# Shaping a nanobody against a ribonuclease P protein

The target is the protein component of ribonuclease P, the enzyme that trims precursor transfer RNAs, from Candidatus Uhrbacteria. Its sequence, possibly one domain of the protein, is: MLTRPQRLVREEDFTRVYRRGRQARGGWLTLRVGPGLRGQTRFGIVVPNAVVARAVNRNRIRRQLRALIAHEFSTFPNGFDCIFQVHASPPRTMAEIKAEFMQVREKLNRHS

The binder is a nanobody, numbered sequentially along its chain rather than by an antibody scheme. It starts as: QVQLVQSGGGLVQAGGSLRLSCAASVRIPDLVYIGWYRQAPGKQRELVADIHLFGGTNYADSGKGRFTISRDNAKNTVYLQMNRLKPEDTAVYYCHARLGFFSRETAWGQGTQVTVSS

In silico complex, binder last:
């Protein structure tokens, strides 16, 4: 059951999740889950230049989010495509990033 | 809380067909997954098929090509159509639902015996 998270890379897969998915929005991070390919769930991370201007900062938040995905989504069910989108300026510390990550994770888990 | 009430099952000759039903106390799209597991005597419970809230289906290799899962959202019911049944399909079949993406909350149906004679 435990598989390494796979990357979501194709534009049409992102578009499908945006159109058909469910979302949980936090202060700076949005998690979207939509229909995926049969089998492993895939994850994408979107950090727009307009939101995080410097590449070093974009690369840092991507690494931090990938680490959290690998750890906190290890039991996530198969068959979905997930997108983490940074929509506002993220904090710098891993503790603050994890707090928001867990908030959107919890919001997604609730059915409403 | 979520209740799953099963119907169908029984004794059938090899090569025959059965349709299992599972009625849920909530709307099917409100469940992350709903589907079927089975347990043969002396074996571990194994997935047979499921369908997720966006409508995608998943099948175990043992029943692939012979079994079809479907849903009727108006009736809050999922069906497992089992064709070309074999003696090795003999098991207790359980409807199973997962309520949240990270929740441990699941629901099981009461089980129904399927017996395939040669």
């Amino acid at each position: 059951m435990l598989t390494r998270p796979q990357r979501l890379v194709r534009e049409e897969d992102f578009t499908r999740v945006y159109r058909r998915g469910r979302q949980a929005r936090g202060g700076w991070l949005t998690l979207r889950v939509g229909p995926g390919l049969r089998g492993q769930t895939r994850f994408g991370i979107v950090v727009p230049n307009a939101v995080v201007a410097r590449a070093v900062n974009r690369n840092r938040i991507r690494r931090q989010l990938r680490a959290l995905i690998a750890h906190e989504f290890s039991t996530f069910p198969n068959g979905f495509d997930c997108i983490f989108q940074v929509h506002a300026s993220p904090p710098r510390t891993m503790a603050e990033i994890k707090a928001e990550f867990m908030q959107v994770r919890e919001k997604l888990n609730r059915h409403s | 809380q979520v209740q799953l009430v099963q119907s169908g099952g029984g004794l059938v000759q090899a090569g025959g067909s059965l349709r299992l039903s599972c009625a849920a106390s909530v709307r099917i799209p409100d469940l992350v997954y709903i589907g079927w597991y089975r347990q043969a005597p002396g074996k571990q419970r194994e997935l047979v098929a499921d369908i997720h809230l966006f409508g995608g289906t998943n099948y175990a290799d043992s029943g692939k090509g012979r079994f079809t899962i479907s849903r009727d959202n108006a009736k809050n019911t999922v069906y497992l159509q089992m064709n070309r049944l074999k003696p090795e399909d003999t098991a207790v079949y359980y409807c199973h639902a997962r309520l949240g993406f990270f929740s441990r909350e699941t629901a099981w149906g009461q089980g129904t015996q399927v017996t395939v004679s040669s």

The target site spans strand residues such as Val33, a loop carrying Phe76, Pro77 and Asn78, the neighboring Phe80, and a helix bearing Arg105 and Asn109. Arg20, Arg22 and Arg38 add positive charge.

All structures and binding changes here are computed, and none is confirmed by measurement. Each mutant is built from and compared with the reference, the best design so far. Substitutions always belong to the binder, and the residues they contact belong to the target.

## CDR3 and its neighbors around target Phe76 and Phe80

What does D30A/V32R/F101Y do? Asp30 rests against target His111 and Val32 against Phe80, while Phe101 lies among Val33, Phe76, Pro77, Phe80 and Leu108.

Prediction: The mutant binds much more weakly, with no reliable placement on the target. Adding a charge and a hydroxyl to a nonpolar patch may be costly.

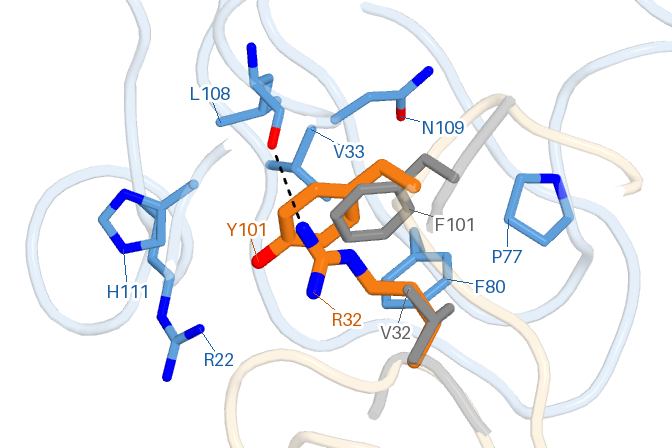
F101Y and V32R near target Val33, Pro77 and Phe80, with old side chains gray, new ones orange and target residues blue. In every panel, a dashed line is a polar contact in that particular model; the text follows the consensus of the predictions, so the two can differ.

How does V32P/G56D/F102W fare? Val32 touches target Phe80, Gly56 has no steady partner, and Phe102 meets Phe76, Arg105 and Asn109.

Prediction: Binding is tighter, and this becomes the reference. Pro32 keeps Phe80, Asp56 forms a salt bridge with Arg20, and Trp102 reaches Phe73 and hydrogen-bonds to the Arg105 backbone. Charge pairing, a larger ring and a stiffer CDR1 could each contribute.

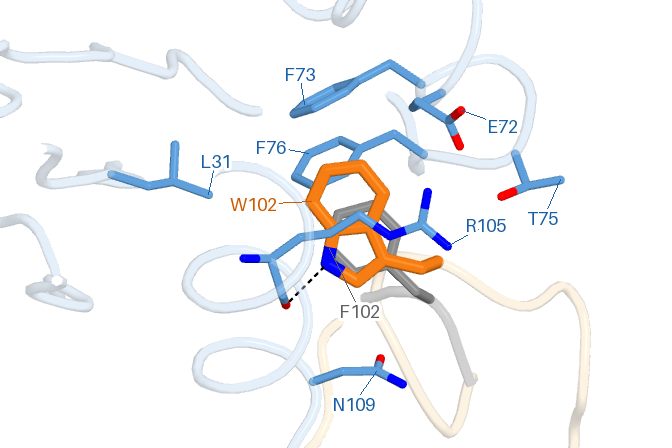
F102W beside target Phe73, Phe76, Arg105 and Asn109.

What about D30N/L53S? Asp30 contacts target His111, and Leu53 leans on Arg22 and Phe80.

Prediction: Binding is essentially unchanged, so the reference stays. Asn30 only grazes Arg22 and His111, Ser53 skims Phe80, and Trp102 trades some partners for others. The original side chains appear dispensable here.

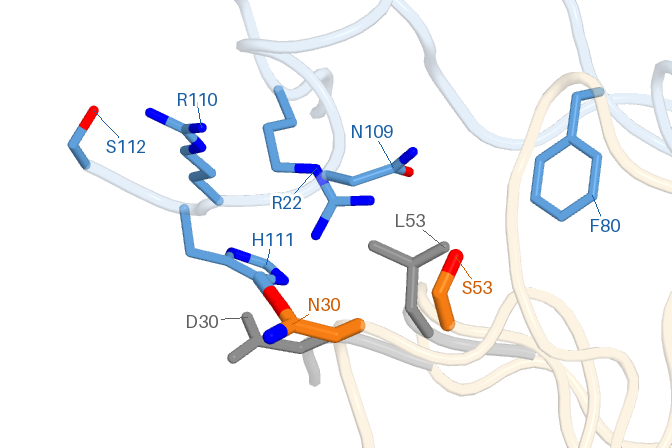
D30N and L53S near target Arg22, Phe80 and His111.

Where does P32V/D56T/W102F lead? Pro32 sits on target Phe80, Asp56 pairs with Arg20, and Trp102 spans Phe73, Phe76, Arg105 and Asn109.

Prediction: The effect is negative. Val32 touches Pro77 and Phe80, but Thr56 has no lasting contact and Phe102 misses Phe73. Losing the salt bridge and shrinking the ring are both plausible causes.

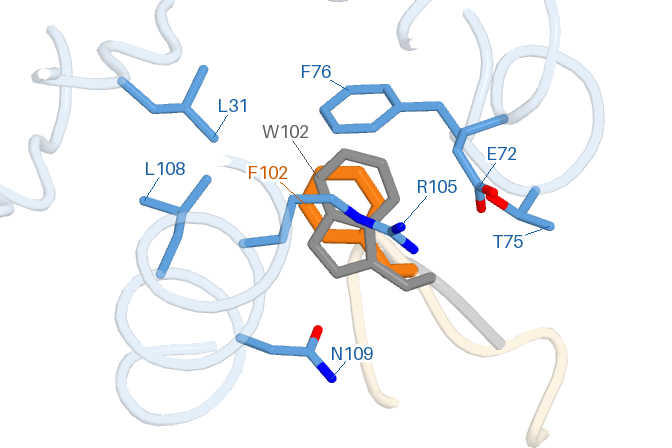
W102F among target Leu31, Phe76, Arg105 and Asn109.

What follows from T57Y/N58D/F101Q? Thr57 brushes target Arg38, Asn58 hydrogen-bonds to it, and Phe101 covers Phe76, Pro77 and Phe80.

Prediction: This is strongly unfavorable, and no dependable binding position emerges. Polar glutamine probably suits those rings poorly, though the other substitutions may share the cost.

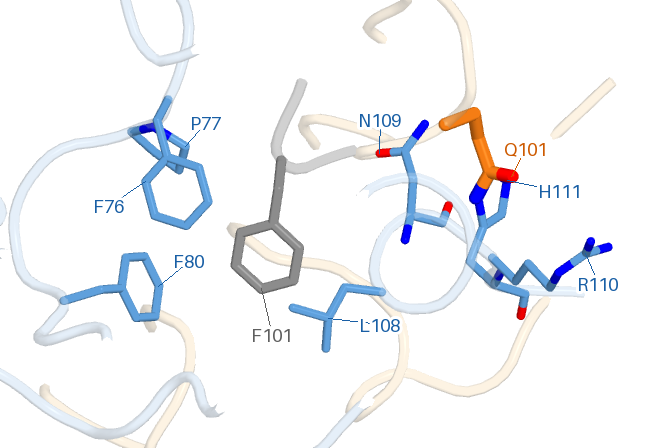
F101Q laid onto the earlier design's pose, near target Phe76, Pro77 and Phe80.

How does P32V/R98H/L99V compare? Pro32 contacts target Phe80, Arg98 touches Pro77 and hydrogen-bonds to the Thr75 backbone, and Leu99 has no regular partner.

Prediction: The mutant binds more weakly. His98 preserves arginine's contacts and Val99 adds none, while Val32 scarcely reaches Phe80. Binder Tyr33 loses Asn78 and Phe80, suggesting that proline helps position CDR1.

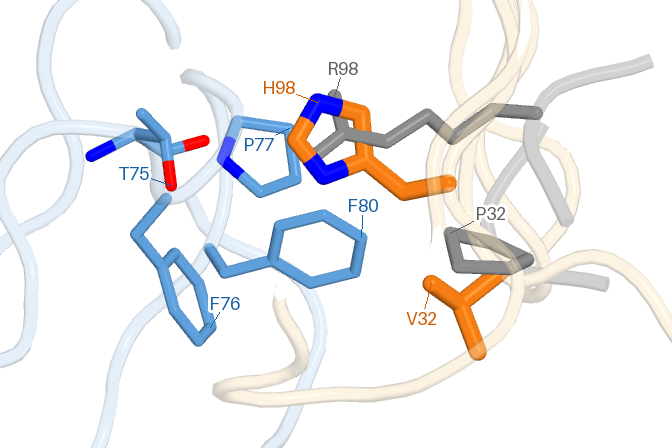
R98H and P32V beside target Thr75, Pro77 and Phe80.

What happens with P29S/R98N/G100A? The Pro29 backbone hydrogen-bonds to target Arg22, Arg98 engages Thr75 and Pro77, and Gly100 lightly touches Asn109.

Prediction: The effect is positive, making this the reference. Ser29 keeps the backbone bond and Ala100 settles against Asn109, although Asn98 has no steady contact and the Asp56 salt bridge disappears. Alanine may steady CDR3, and shedding an arginine may suit this basic target.

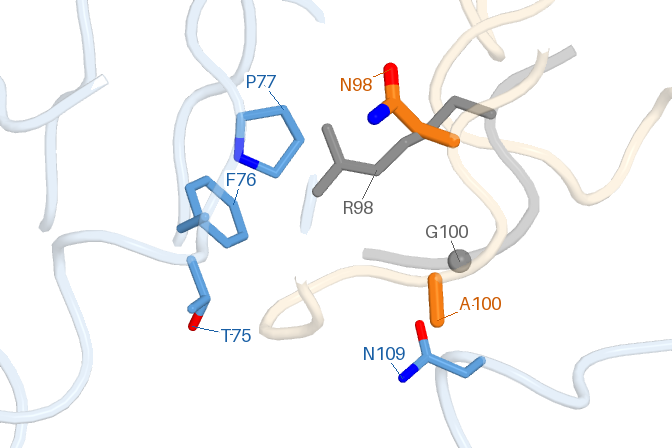
R98N and G100A near target Thr75, Pro77 and Asn109.

Does T57S/R104L change the picture? Thr57 grazes target Arg38, while Arg104 hydrogen-bonds to Ser74 and lies against Thr75.

Prediction: Binding is much weaker. Ser57 has no steady contact, and Leu104 retains Thr75 but cannot bond to Ser74. These modest changes do not fully explain so large a drop.

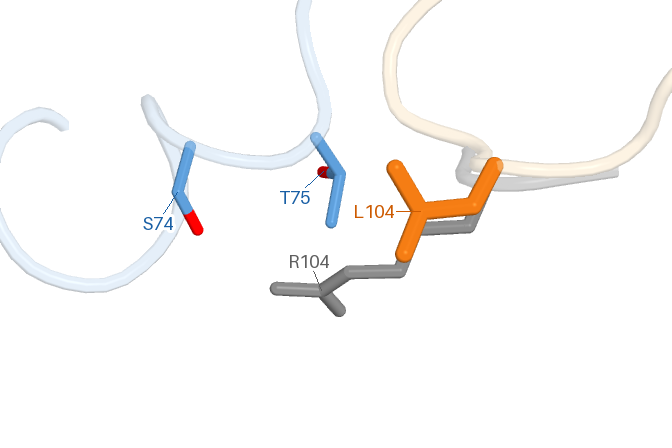
R104L beside target Ser74 and Thr75.

## CDR2 and Tyr33 along the target's strands and loops

What comes of F54Y/F101I? Phe54 nestles among target Gly21, Arg22, Val33, Gly34, Pro35 and Phe80, and Phe101 meets Val33, Phe76, Pro77, Phe80 and Asn109.

Prediction: The effect is strongly negative. Tyr54 gains hydrogen bonds to the Arg22 and Val33 backbones, but Ile101 touches only Phe76 and Leu108. The new bonds may not repay burying a hydroxyl or losing the flat ring at 101.

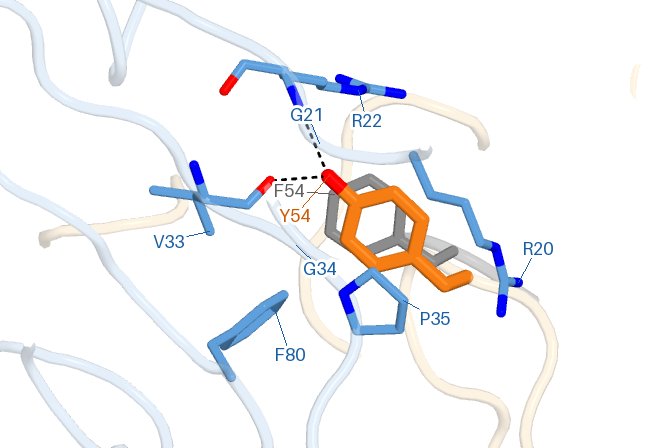
F54Y among target Arg22, Val33, Gly34, Pro35 and Phe80.

And I51M/L53F/F54Y? Ile51 makes no steady contact, Leu53 touches target Arg22 and Phe80, and Phe54 covers the patch around Gly34.

Prediction: The mutant binds far more weakly and cannot be placed with confidence. Extra bulk may crowd CDR2. Tyr54 recurs in an unfavorable mutant, but again has company.

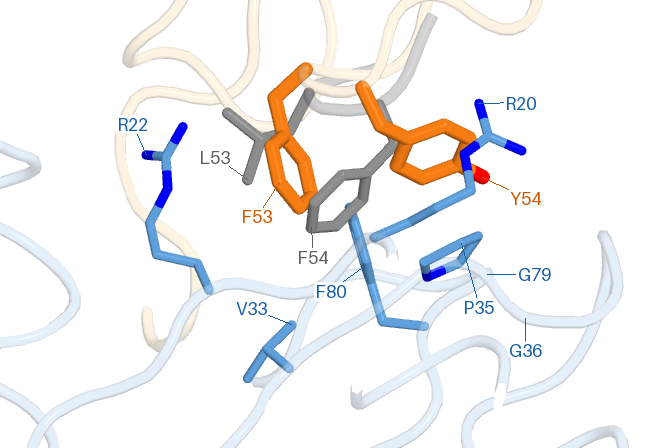
F54Y and L53F near target Arg22, Val33, Pro35 and Phe80.

What is the effect of Y33F/F54L/N58S? Binder Tyr33 touches target Arg38, Pro77 and Phe80 and hydrogen-bonds to the Asn78 backbone. Phe54 lies over Gly34 and Pro35, and Asn58 against Arg38.

Prediction: It is highly unfavorable, leaving the complex's arrangement uncertain. Removing the hydroxyl at 33 and the ring at 54 plausibly costs both hydrogen bonding and fit.

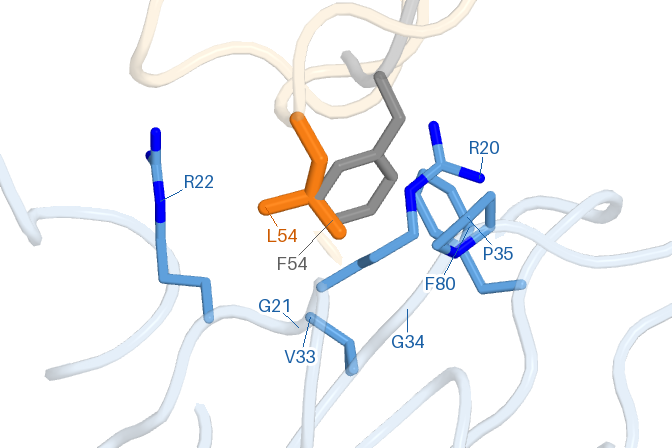
F54L beside target Gly21, Gly34, Pro35 and Phe80.

How does H52N/T106E turn out? His52 rests on target Phe80, and Thr106 in CDR3 has no steady partner.

Prediction: The mutant binds more tightly and becomes the reference. Asn52 keeps Phe80, and Glu106 makes no lasting contact. Elsewhere, Asp56 regains Arg20, Asn98 reaches Pro77 and Trp102 meets Val33. The benefit may be indirect, through loop adjustment or added negative charge.

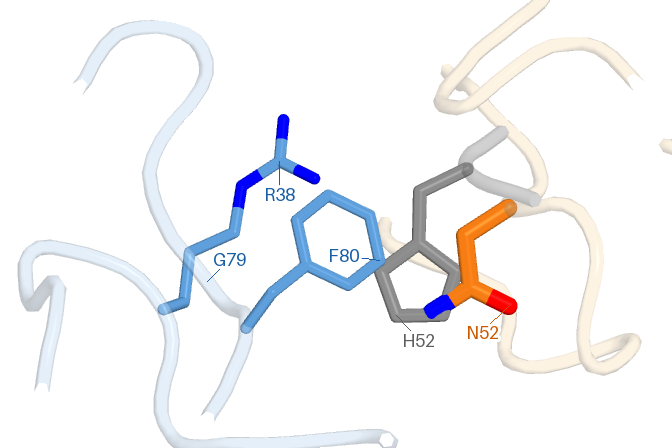
H52N near target Arg38, Gly79 and Phe80.

What does Y33I/F54N bring? Binder Tyr33 hydrogen-bonds to target Arg38 and Asn78 and touches Pro77 and Phe80. Phe54 contacts Gly21, Gly34, Pro35 and Phe80.

Prediction: Binding is far weaker, with no trustworthy model of the complex. Both aromatic rings are gone, probably leaving the surface around Phe80 poorly covered.

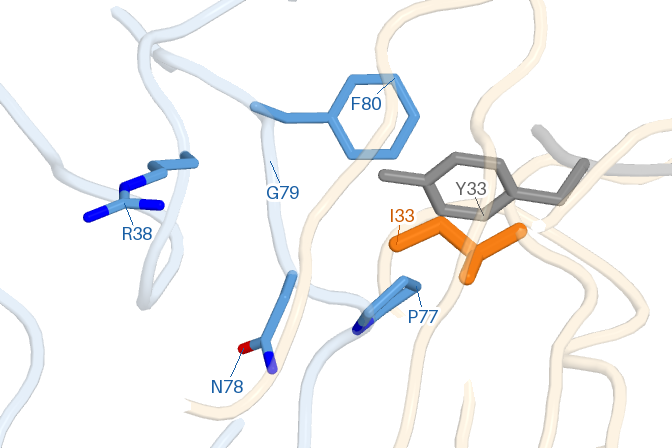
Y33I among target Arg38, Pro77, Asn78 and Phe80.

## CDR1 and the pocket beside the target's helix

Is R27S/W102M a gain or a loss? Arg27 touches target Ser112, and Trp102 sits among Leu31, Val33, Phe73, Cys82, Arg105 and Leu108.

Prediction: The effect is strongly negative. Ser27 has no steady contact, and Met102 meets Phe76, Arg105 and the target's own Phe101. A slender, flexible chain likely fills this pocket less well than tryptophan.

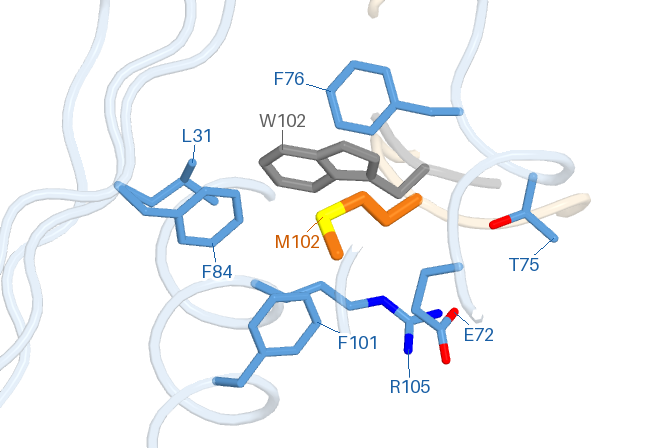
W102M near target Leu31, Phe76, Phe101 and Arg105.

Where does L31F/P32R land? Binder Leu31 only brushes target His111, while Pro32 lies against Pro77 and Phe80.

Prediction: The mutant binds much more weakly. Phe31 has no steady partner, and Arg32 keeps proline's contacts, but Tyr33 and Asn98 lose Pro77. A long, charged side chain may disturb its neighbors.

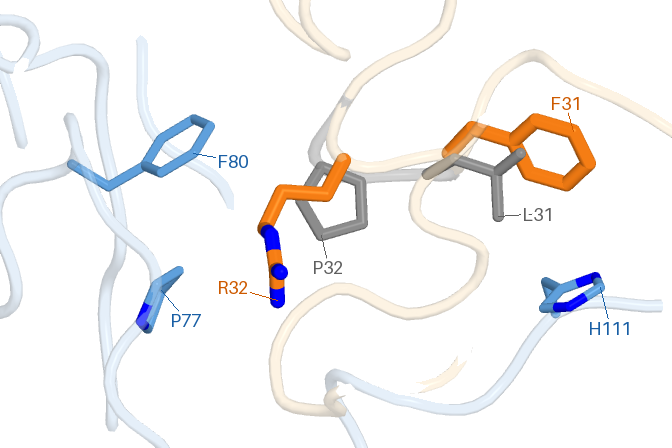
P32R and L31F near target Pro77, Phe80 and His111.

What about P32R/F101Y/W102F? Pro32 touches target Pro77 and Phe80, binder Phe101 meets Val33, Phe80 and Asn109, and Trp102 reaches Phe73 and Cys82 in its pocket.

Prediction: This is very unfavorable. Arg32 retains only Phe80. Tyr101 and Phe102 make broad contact, but Phe102 misses Phe73 and Cys82, and binder Ser103 loses its backbone bond to Phe76. The CDR3 tip may sit less snugly.

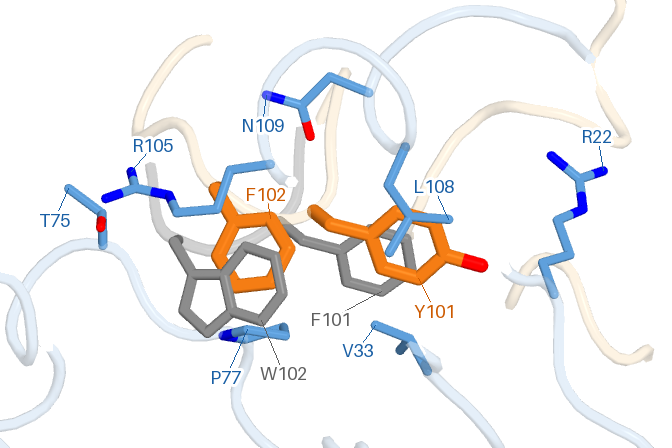
W102F and F101Y near target Val33, Pro77, Arg105 and Leu108.

How does P32V/N52H/W102F behave? Pro32 and Asn52 both touch target Phe80, Pro32 also meets Pro77, and Trp102 occupies the pocket and shares a backbone hydrogen bond with Phe76.

Prediction: Restoring these starting residues makes binding much weaker. Val32 and His52 keep Phe80, and Phe102 stays in the pocket without the Phe76 bond. Binder Asp30 and Asp50 lose salt bridges to Arg22 and Arg38, hinting at a shift across the interface.

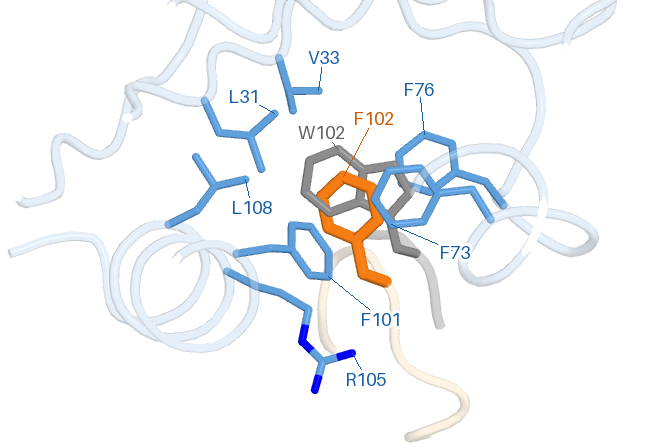
W102F among target Leu31, Val33, Phe73, Phe76 and Leu108.

## The whole interface

The best design carries P29S/V32P/H52N/G56D/R98N/G100A/F102W/T106E. It is predicted to bind far more tightly than the start, with a confidently modelled interface.

Its sequence is: QVQLVQSGGGLVQAGGSLRLSCAASVRISDLPYIGWYRQAPGKQRELVADINLFGDTNYADSGKGRFTISRDNAKNTVYLQMNRLKPEDTAVYYCHANLAFWSREEAWGQGTQVTVSS

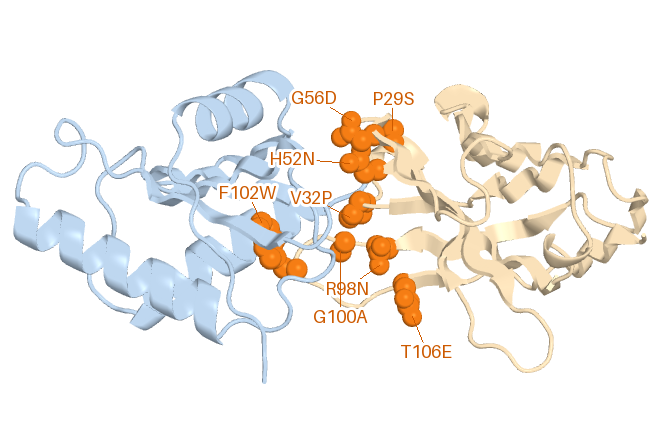
The final complex, with the target pale blue, the binder pale orange and side chains that differ from the start as orange spheres.

Every mutant combines substitutions, so single-position preferences remain inferences. The predictions favor an aromatic core on the binder: Tyr33 bonding to target Arg38 and Asn78, Phe54 over Gly34 and Pro35, Phe101 against Val33 and Phe80, and Trp102 filling the pocket by Phe73, Cys82 and Leu108.

Around that core they favor compact Pro32 and Asn52 against target Phe80, Ala100 against Asn109, and keeping Arg104. Acidic Asp50 and Asp56 complement target Arg38 and Arg20, while binder positions 30 and 53 appear tolerant of small polar residues.

The predictions argue against arginine or valine at binder position 32, smaller side chains at 102, and replacing Tyr33, Phe54 or Phe101, even with a closely related aromatic residue.